The target is an N-acetyltransferase from Microbacteriaceae: MSTMIRNEPGQNRYTIALDDQVAGFADYRLEGSRIVFTRTEVDPRRRKAGLAGALVEYALDDVRTSSALTVVPQCTFVAHFIDAHPDYQELVDRG

The starting binder is a nanobody, numbered sequentially along its chain: QVQLVESGGGLVQAGGSLRLSCAASGLVSSIRLTGWFRQAPGKEREFVAAIFRTGFTEYADSVKGRFTISRDNSKNTQYLQMNSLKPEDTAVYYCAAATRVRDLSVEGFDYWGQGTQVTVSS

Modelled complex:
Amino acid sequence: MSTMIRNEPGQNRYTIALDDQVAGFADYRLEGSRIVFTRTEVDPRRRKAGLAGALVEYALDDVRTSSALTVVPQCTFVAHFIDAHPDYQELVDRG
Amino acid sequence: QVQLVESGGGLVQAGGSLRLSCAASGLVSSIRLTGWFRQAPGKEREFVAAIFRTGFTEYADSVKGRFTISRDNSKNTQYLQMNSLKPEDTAVYYCAAATRVRDLSVEGFDYWGQGTQVTVSS
Repeated sequence: MSTMIRNEPGQNRYTIALDDQVAGFADYRLEGSRIVFTRTEVDPRRRKAGLAGALVEYALDDVRTSSALTVVPQCTFVAHFIDAHPDYQELVDRG
Repeated sequence: QVQLVESGGGLVQAGGSLRLSCAASGLVSSIRLTGWFRQAPGKEREFVAAIFRTGFTEYADSVKGRFTISRDNSKNTQYLQMNSLKPEDTAVYYCAAATRVRDLSVEGFDYWGQGTQVTVSS
């Protein structure tokens, strides 16, 4: 049993893999000092409670620690996640 | 810094149940992942179950269907419900926590409790 979440900068996405099979993505676009989260997808066959949330949380934590980028939550899932976890609002306000 | 304290271990007959608790204190808002590992005498510490802050859960194949991990956020406590216990489940059970998700190996966890003994008799 394995779970792996990672940034894939060659494909502009964060991925979550279960047993070495990709189960979901958080797509982004880089615009200067901004990272725009455009789409969050989970494979319907691998959908589990909290899986998309784990992926998005990892991505936001990674942006916080590994960059000075400002987050633009164009994806509604990411926007709702930030609303539910307000300590991530600072990434939107980096400005 | 996070402190973890396990409780609920003991002696139980095969087929019985136990519920382990792990209370967290300190910088608990930094925790992204909590879980349980176990170590039988003469064996390496092995993964049992984990729960992400988002509610996503994973289990070792050997316990899937018998063990359930859960959280009570109001008490900063996570639980491992162990049903249909077998003598092979006899081990010291350790609570673990991570502030960043890496993987579900021993090396992926930053904080550890002291362990609680579970003994399953036949």

However plausible they look, the structures and binding effects that follow are computed, and none has been measured.

What does the binder mutation R100L do? This CDR3 arginine hydrogen-bonds to target Y58 and forms a salt bridge with target D62.

Prediction: Computed binding stays about level, and the starting design remains the running best. L100 loses both interactions and only grazes target D61. They may contribute little overall, as is common for polar contacts that compete with water.

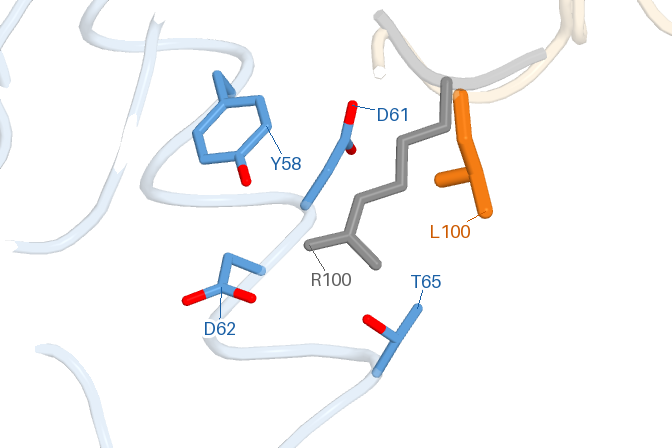
R100L beside target Y58, D61, D62 and T65, with the old side chain gray, the new one orange and target residues blue. In every panel, a dashed line is a polar contact in that particular model; the discussion ignores those that don't recur across predictions.

How about R32F/R100K/R102H? In CDR1, R32 forms salt bridges with target E57 and D61 and a hydrogen bond with Y88, despite the target's like-charged R64 nearby. R100 pairs with target D62, while R102 brushes target T3 and M4.

Prediction: The variant scores far below the running best, with no reliable placement on the target. Since position 100 tolerates leucine, the loss of R32's salt bridges is a reasonable suspect, though the mutations are not separated.

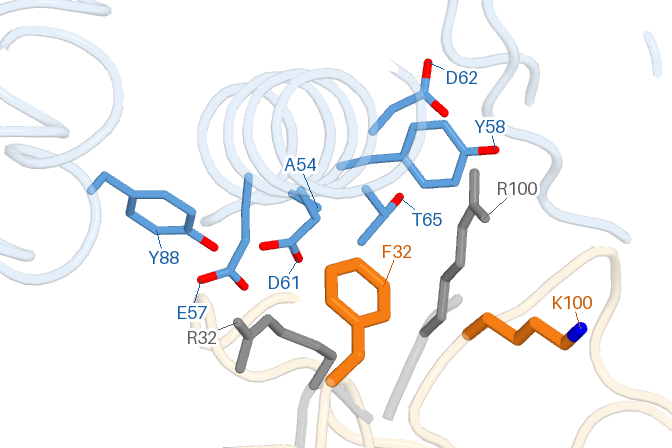
R32F and R100K, overlaid on the earlier pose, near target E57, D61, D62 and Y88.

What happens with F56M? The ring of this CDR2 residue lies against target L18, K48, G50 and L51.

Prediction: Computed binding goes down sharply, and the binder's position becomes uncertain. Methionine is hydrophobic too, so this patch probably favors the broad, rigid face of a ring over a flexible chain.

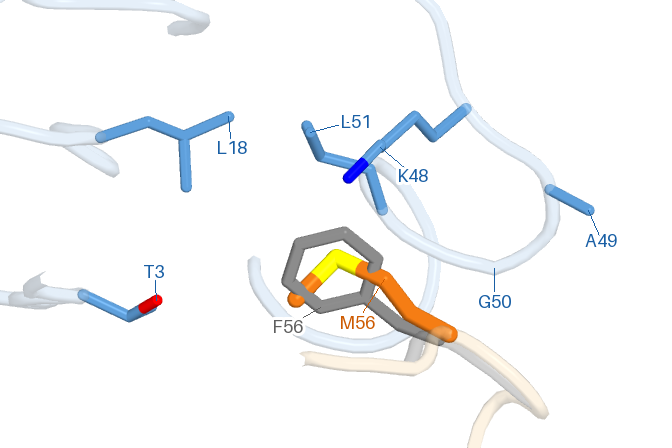
F56M on the earlier pose, among target L18, K48, G50 and L51.

Where does E58Y/Y59M/D103N lead? Binder E58 rests on target M1 and hydrogen-bonds to target T3, while binder Y59 and D103 lightly touch M1 and T3, respectively.

Prediction: This design is predicted to bind much more weakly. No dependable structure emerges to explain why, although a bulky tyrosine at binder position 58 might fit poorly against the target's N-terminus.

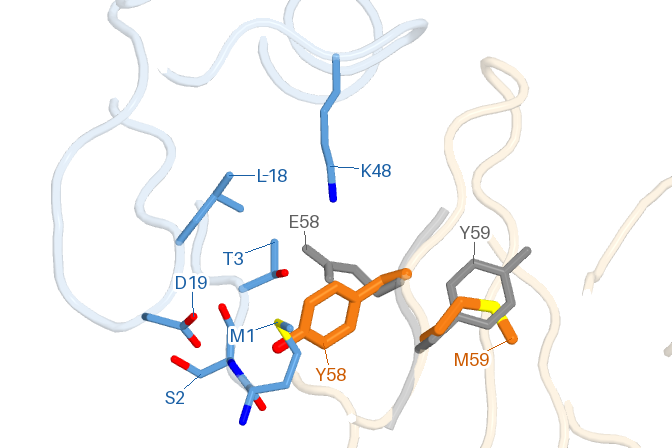
E58Y and Y59M, superimposed on the earlier pose, beside target M1, S2 and T3.

And if two of those positions change differently, as E58D/D103I? Again, E58 starts out against target M1 and T3, and D103 just reaches T3.

Prediction: The pair scores about level with the running best and is not kept. The shorter D58 preserves the glutamate's contacts, I103 packs against target M4, and binder Y59 gains a backbone hydrogen bond with target M1. The added contacts bring no clear computed benefit.

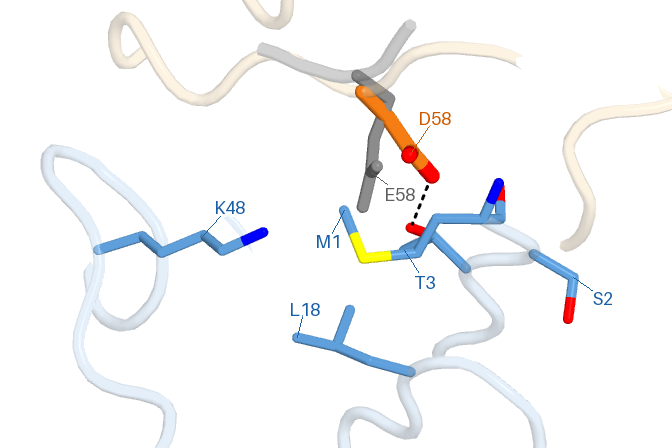
E58D with target M1, S2, T3, L18 and K48.

What should we expect from L33A/T54V/D103E? L33 has no persistent target contact, and D103 skims target T3. In CDR2, T54 hydrogen-bonds to the backbone of target G50 and A54 and nestles against both, as well as G53 and F81.

Prediction: These mutations are predicted to destabilize the complex greatly. V54 retains only the F81 contact, A33 makes no steady contact, and E103 grazes target T3 and M4. Binder F56 also loses target L18, and E58 its bond to T3. Valine has a methyl where threonine has a hydroxyl, so the lost backbone bonds are a likely cause, though T54V is not tested alone.

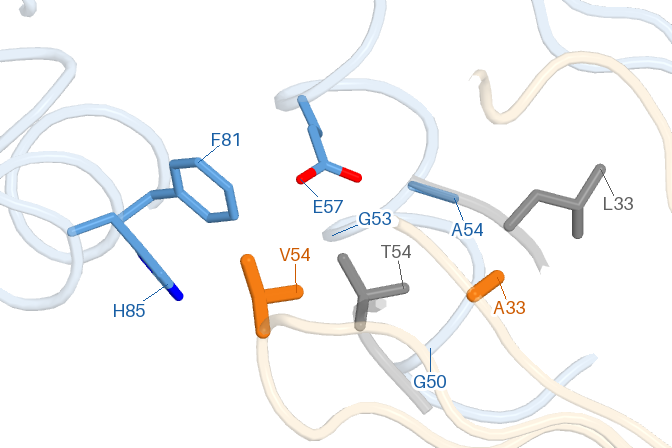
T54V and L33A, with target G50, G53, A54 and F81.

How does V101P/D103I fare? Both CDR3 residues make only glancing contact, V101 with target Y58 and D103 with target T3.

Prediction: Computed binding goes up, and this becomes the running best. P101 lightly touches target I5 and Y58, and I103 leans on target M4. Binder L104 gains a backbone-to-backbone hydrogen bond with target T3, while E58 loses its bond to that residue. Proline may steady the loop in a shape that pairs with the target's strand. D103I brings no gain alongside E58D, which hints at a role for proline, but neither mutation is isolated.

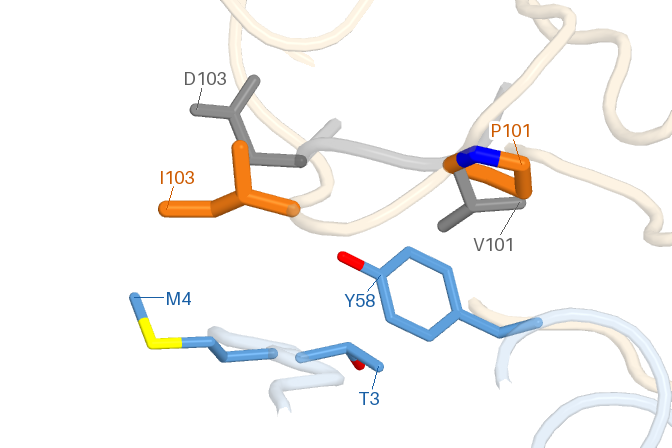
V101P and D103I beside target T3, M4 and Y58.

With those two in place, what does F52L/T99A do? Binder F52 sits against target A54, and T99 just reaches target D61.

Prediction: The variant scores far below the running best and cannot be placed with confidence. F52 has the more substantial contact, so removing its ring is the likelier cause.

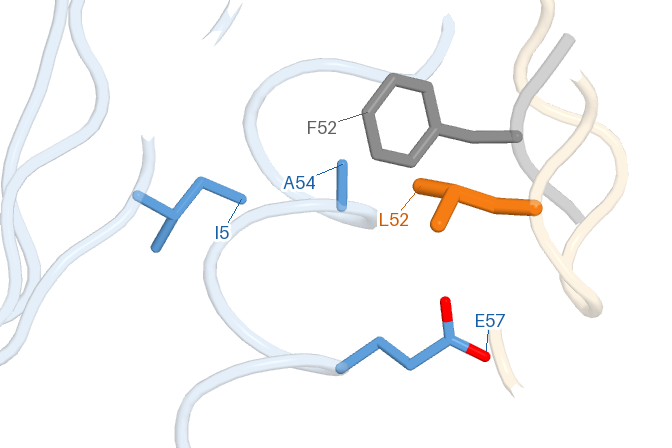
F52L near target I5, A54 and E57.

What about adding a hydroxyl with F56Y? In the running best, F56 contacts target L18, K48, G50, L51 and A54.

Prediction: The tyrosine version is predicted to bind more tightly and takes over as the running best. Y56 stays against K48, G50 and L51 but no longer packs against L18 or A54. Keeping the ring probably preserves the fit, but the contacts do not explain the gain.

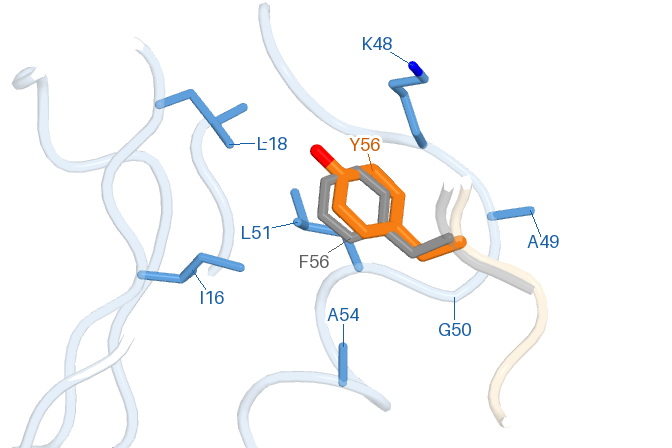
F56Y among target L18, K48, G50, L51 and A54.

What follows from R32I/R53I/Y59L? Both binder arginines form salt bridges with target E57, R32 also engages target D61 and Y88, and Y59 brushes target M1.

Prediction: Computed binding goes down steeply, leaving no trustworthy pose. Isoleucines offer the acidic face of this target helix neither charge nor hydrogen bonds, which plausibly accounts for the loss.

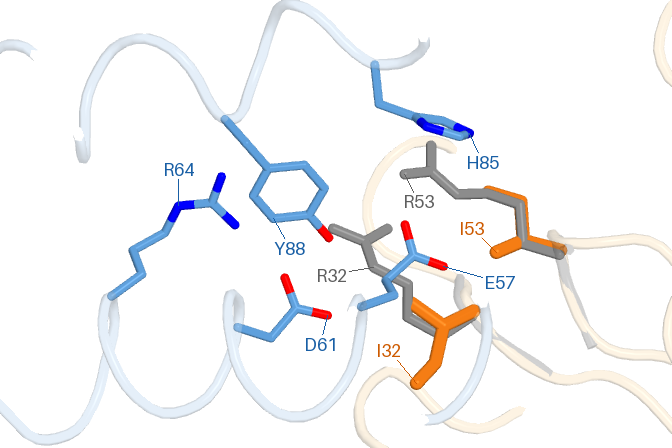
R32I and R53I, overlaid on the earlier pose, near target E57, D61, R64 and Y88.

How does position 56 respond to Y56L? The binder's tyrosine lies over target K48, G50 and L51.

Prediction: Leucine scores far below tyrosine. It touches the same residues, so the difference may lie in how well it covers them. As with methionine, the result suggests that a flat ring suits the backbone exposed around target G50.

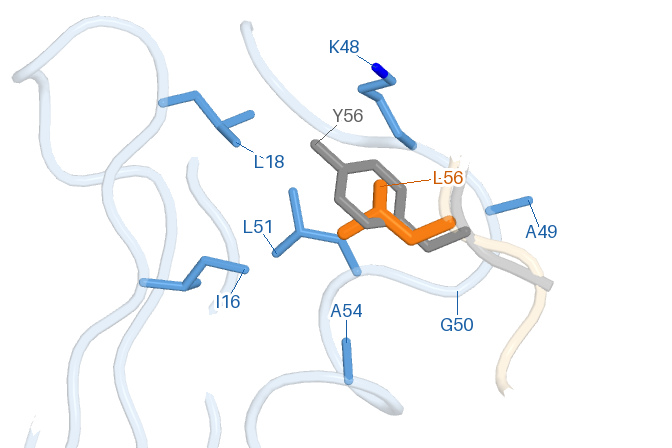
Y56L with target K48, G50 and L51.

What if two side chains grow, in F52Y/L104F? F52 now packs against target I5 and A54, and L104 rests on target T3 while bonding to its backbone.

Prediction: Much weaker binding is predicted, and the arrangement of the complex is unresolved. The new hydroxyl may be unwelcome in a nonpolar spot, or F104 may crowd the strand; this round cannot distinguish the two.

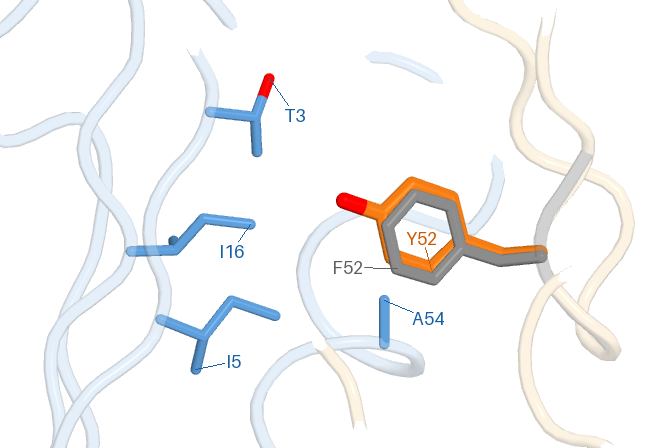
F52Y on the earlier pose, beside target T3, I5, I16 and A54.

What comes of R53W/Y59F/I103K? Binder R53 pairs with target E57, Y59 skims target M1, and I103 packs against target M4.

Prediction: The trio is predicted to destabilize the complex severely, and no reliable pose is found. Tryptophan cannot keep the salt bridge, and lysine puts a charge at a hydrophobic contact. Either could be responsible.

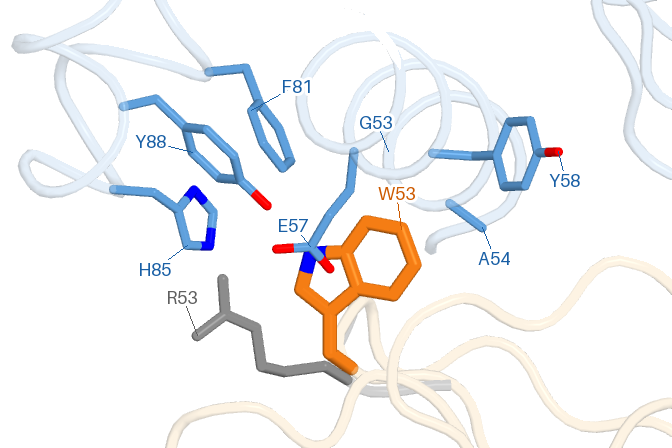
R53W, superimposed on the earlier pose, near target E57, F81, H85 and Y88.

How would R32Y/R100Y/L104E turn out? R32 engages target E57, D61 and Y88, R100 now reaches target D62 and T65, and L104 pairs with target T3.

Prediction: Computed binding goes down a long way. Y32 packs against target Y58 and D61 and hydrogen-bonds to D61, Y100 meets target Y58 and the I5 backbone, and E104 only grazes target M1, S2 and M4. Elsewhere, binder F52 gains target T3, and R53 adds contacts with E57 and D61. However, T54 loses target F81, and R102 loses the backbone bond to target I5 and the packing against Y58 that it has in the running best. The new contacts apparently cannot make up for the lost strand pairing and salt bridges.

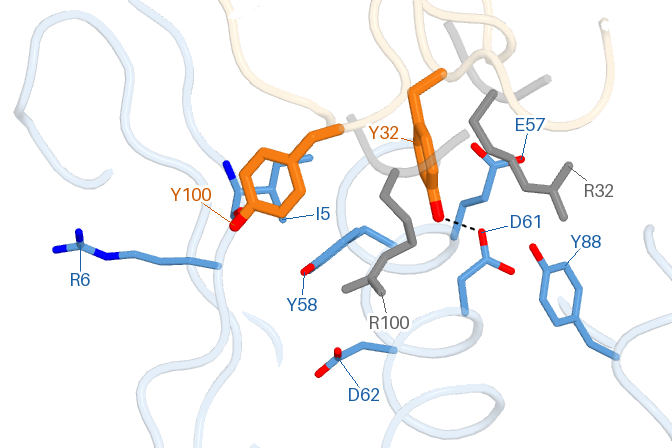
R32Y and R100Y among target I5, E57, Y58, D61 and D62.

What does F52L do on its own? The binder's phenylalanine lies against target I5 and A54.

Prediction: It scores far below the running best, with no settled placement. The mutation is therefore damaging even without T99A, probably because leucine cannot fill the space between the target's strand and helix as the ring does.

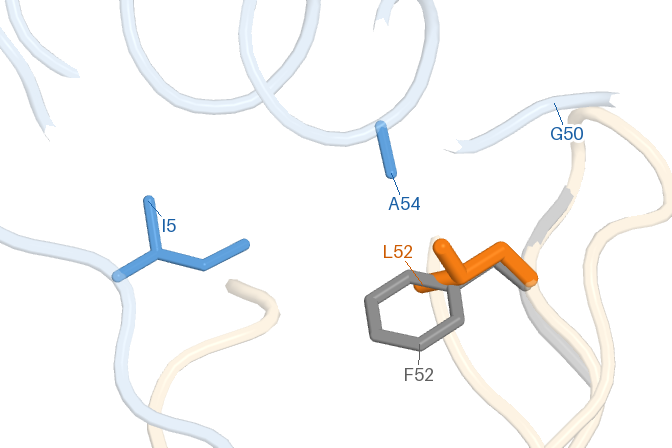
F52L, overlaid on the earlier pose, with target I5, G50 and A54.

What is the effect of Y56D/R102P/L104G? Y56 covers target K48, G50 and L51. R102 bonds to the backbone of target I5 and leans on target Y58, while L104 pairs with target T3.

Prediction: The design is predicted to bind far more weakly, and its contacts cannot be assigned. Each mutation could contribute: aspartate removes the ring, proline has no backbone NH to donate, and glycine loosens the loop.

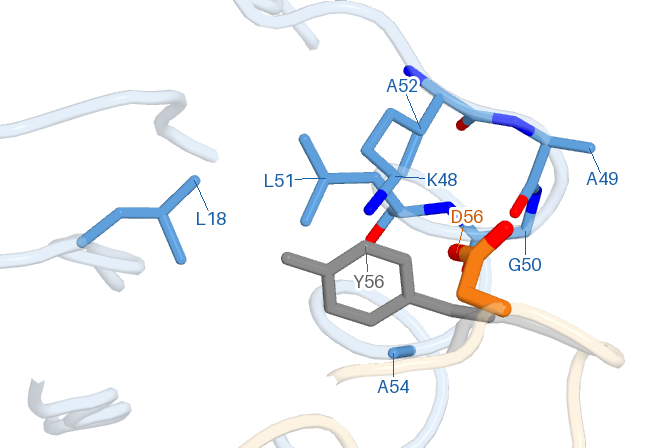
Y56D on the earlier pose, among target L18, K48, G50 and L51.

Where does L33A/Y56F/E58D take the design? L33 has no lasting target contact, Y56 lies on target K48, G50 and L51, and E58 now only brushes target M1, T3, L18 and K48.

Prediction: The combination is predicted to stabilize the complex and becomes the running best. F56 keeps the tyrosine's partners and adds target A54, D58 packs against M1 and hydrogen-bonds to T3, and A33 still has no steady contact. The restored N-terminal contacts may help, but no mutation can take the credit alone. In earlier backgrounds tyrosine outscores phenylalanine and E58D/D103I changes little, so context may matter.

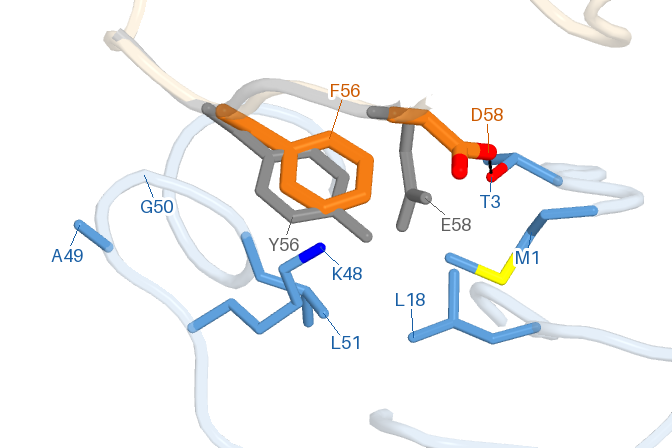
Y56F and E58D with target M1, T3, K48, G50 and L51.

The best design overall carries L33A/E58D/V101P/D103I and is predicted to bind far more tightly than the start, with a confidently modelled interface: QVQLVESGGGLVQAGGSLRLSCAASGLVSSIRATGWFRQAPGKEREFVAAIFRTGFTDYADSVKGRFTISRDNSKNTQYLQMNSLKPEDTAVYYCAAATRPRILSVEGFDYWGQGTQVTVSS

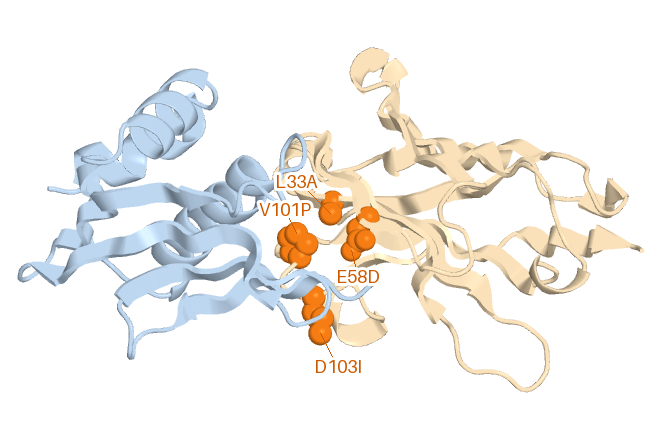
The whole final complex, with the target pale blue, the binder pale orange and side chains that differ from the start as orange spheres.

What, then, does this target want from a binder? The predictions favor arginines at binder positions 32 and 53, facing the acidic helix that carries target E57 and D61. In CDR2, they favor phenylalanine at 52 against target A54, threonine at 54 bonding to the helix backbone, and phenylalanine or tyrosine at 56 over target K48, G50 and L51. An acidic residue at binder position 58, aspartate in the best design, meets target M1 and T3.

In CDR3, the predictions favor P101 together with a hydrophobic I103 against target M4, in a loop whose R102 and L104 backbones pair with target I5 and T3. Binder position 100 appears more forgiving, accepting leucine in the starting design.

The clearest things to avoid are leucine at 52 and leucine or methionine at 56, each of which sharply lowers computed binding on its own. Evidence from combined mutations also argues, less directly, against removing the charges at 32 and 53, losing the hydroxyl at 54, or disturbing the CDR3 residues that lie along the target's strand.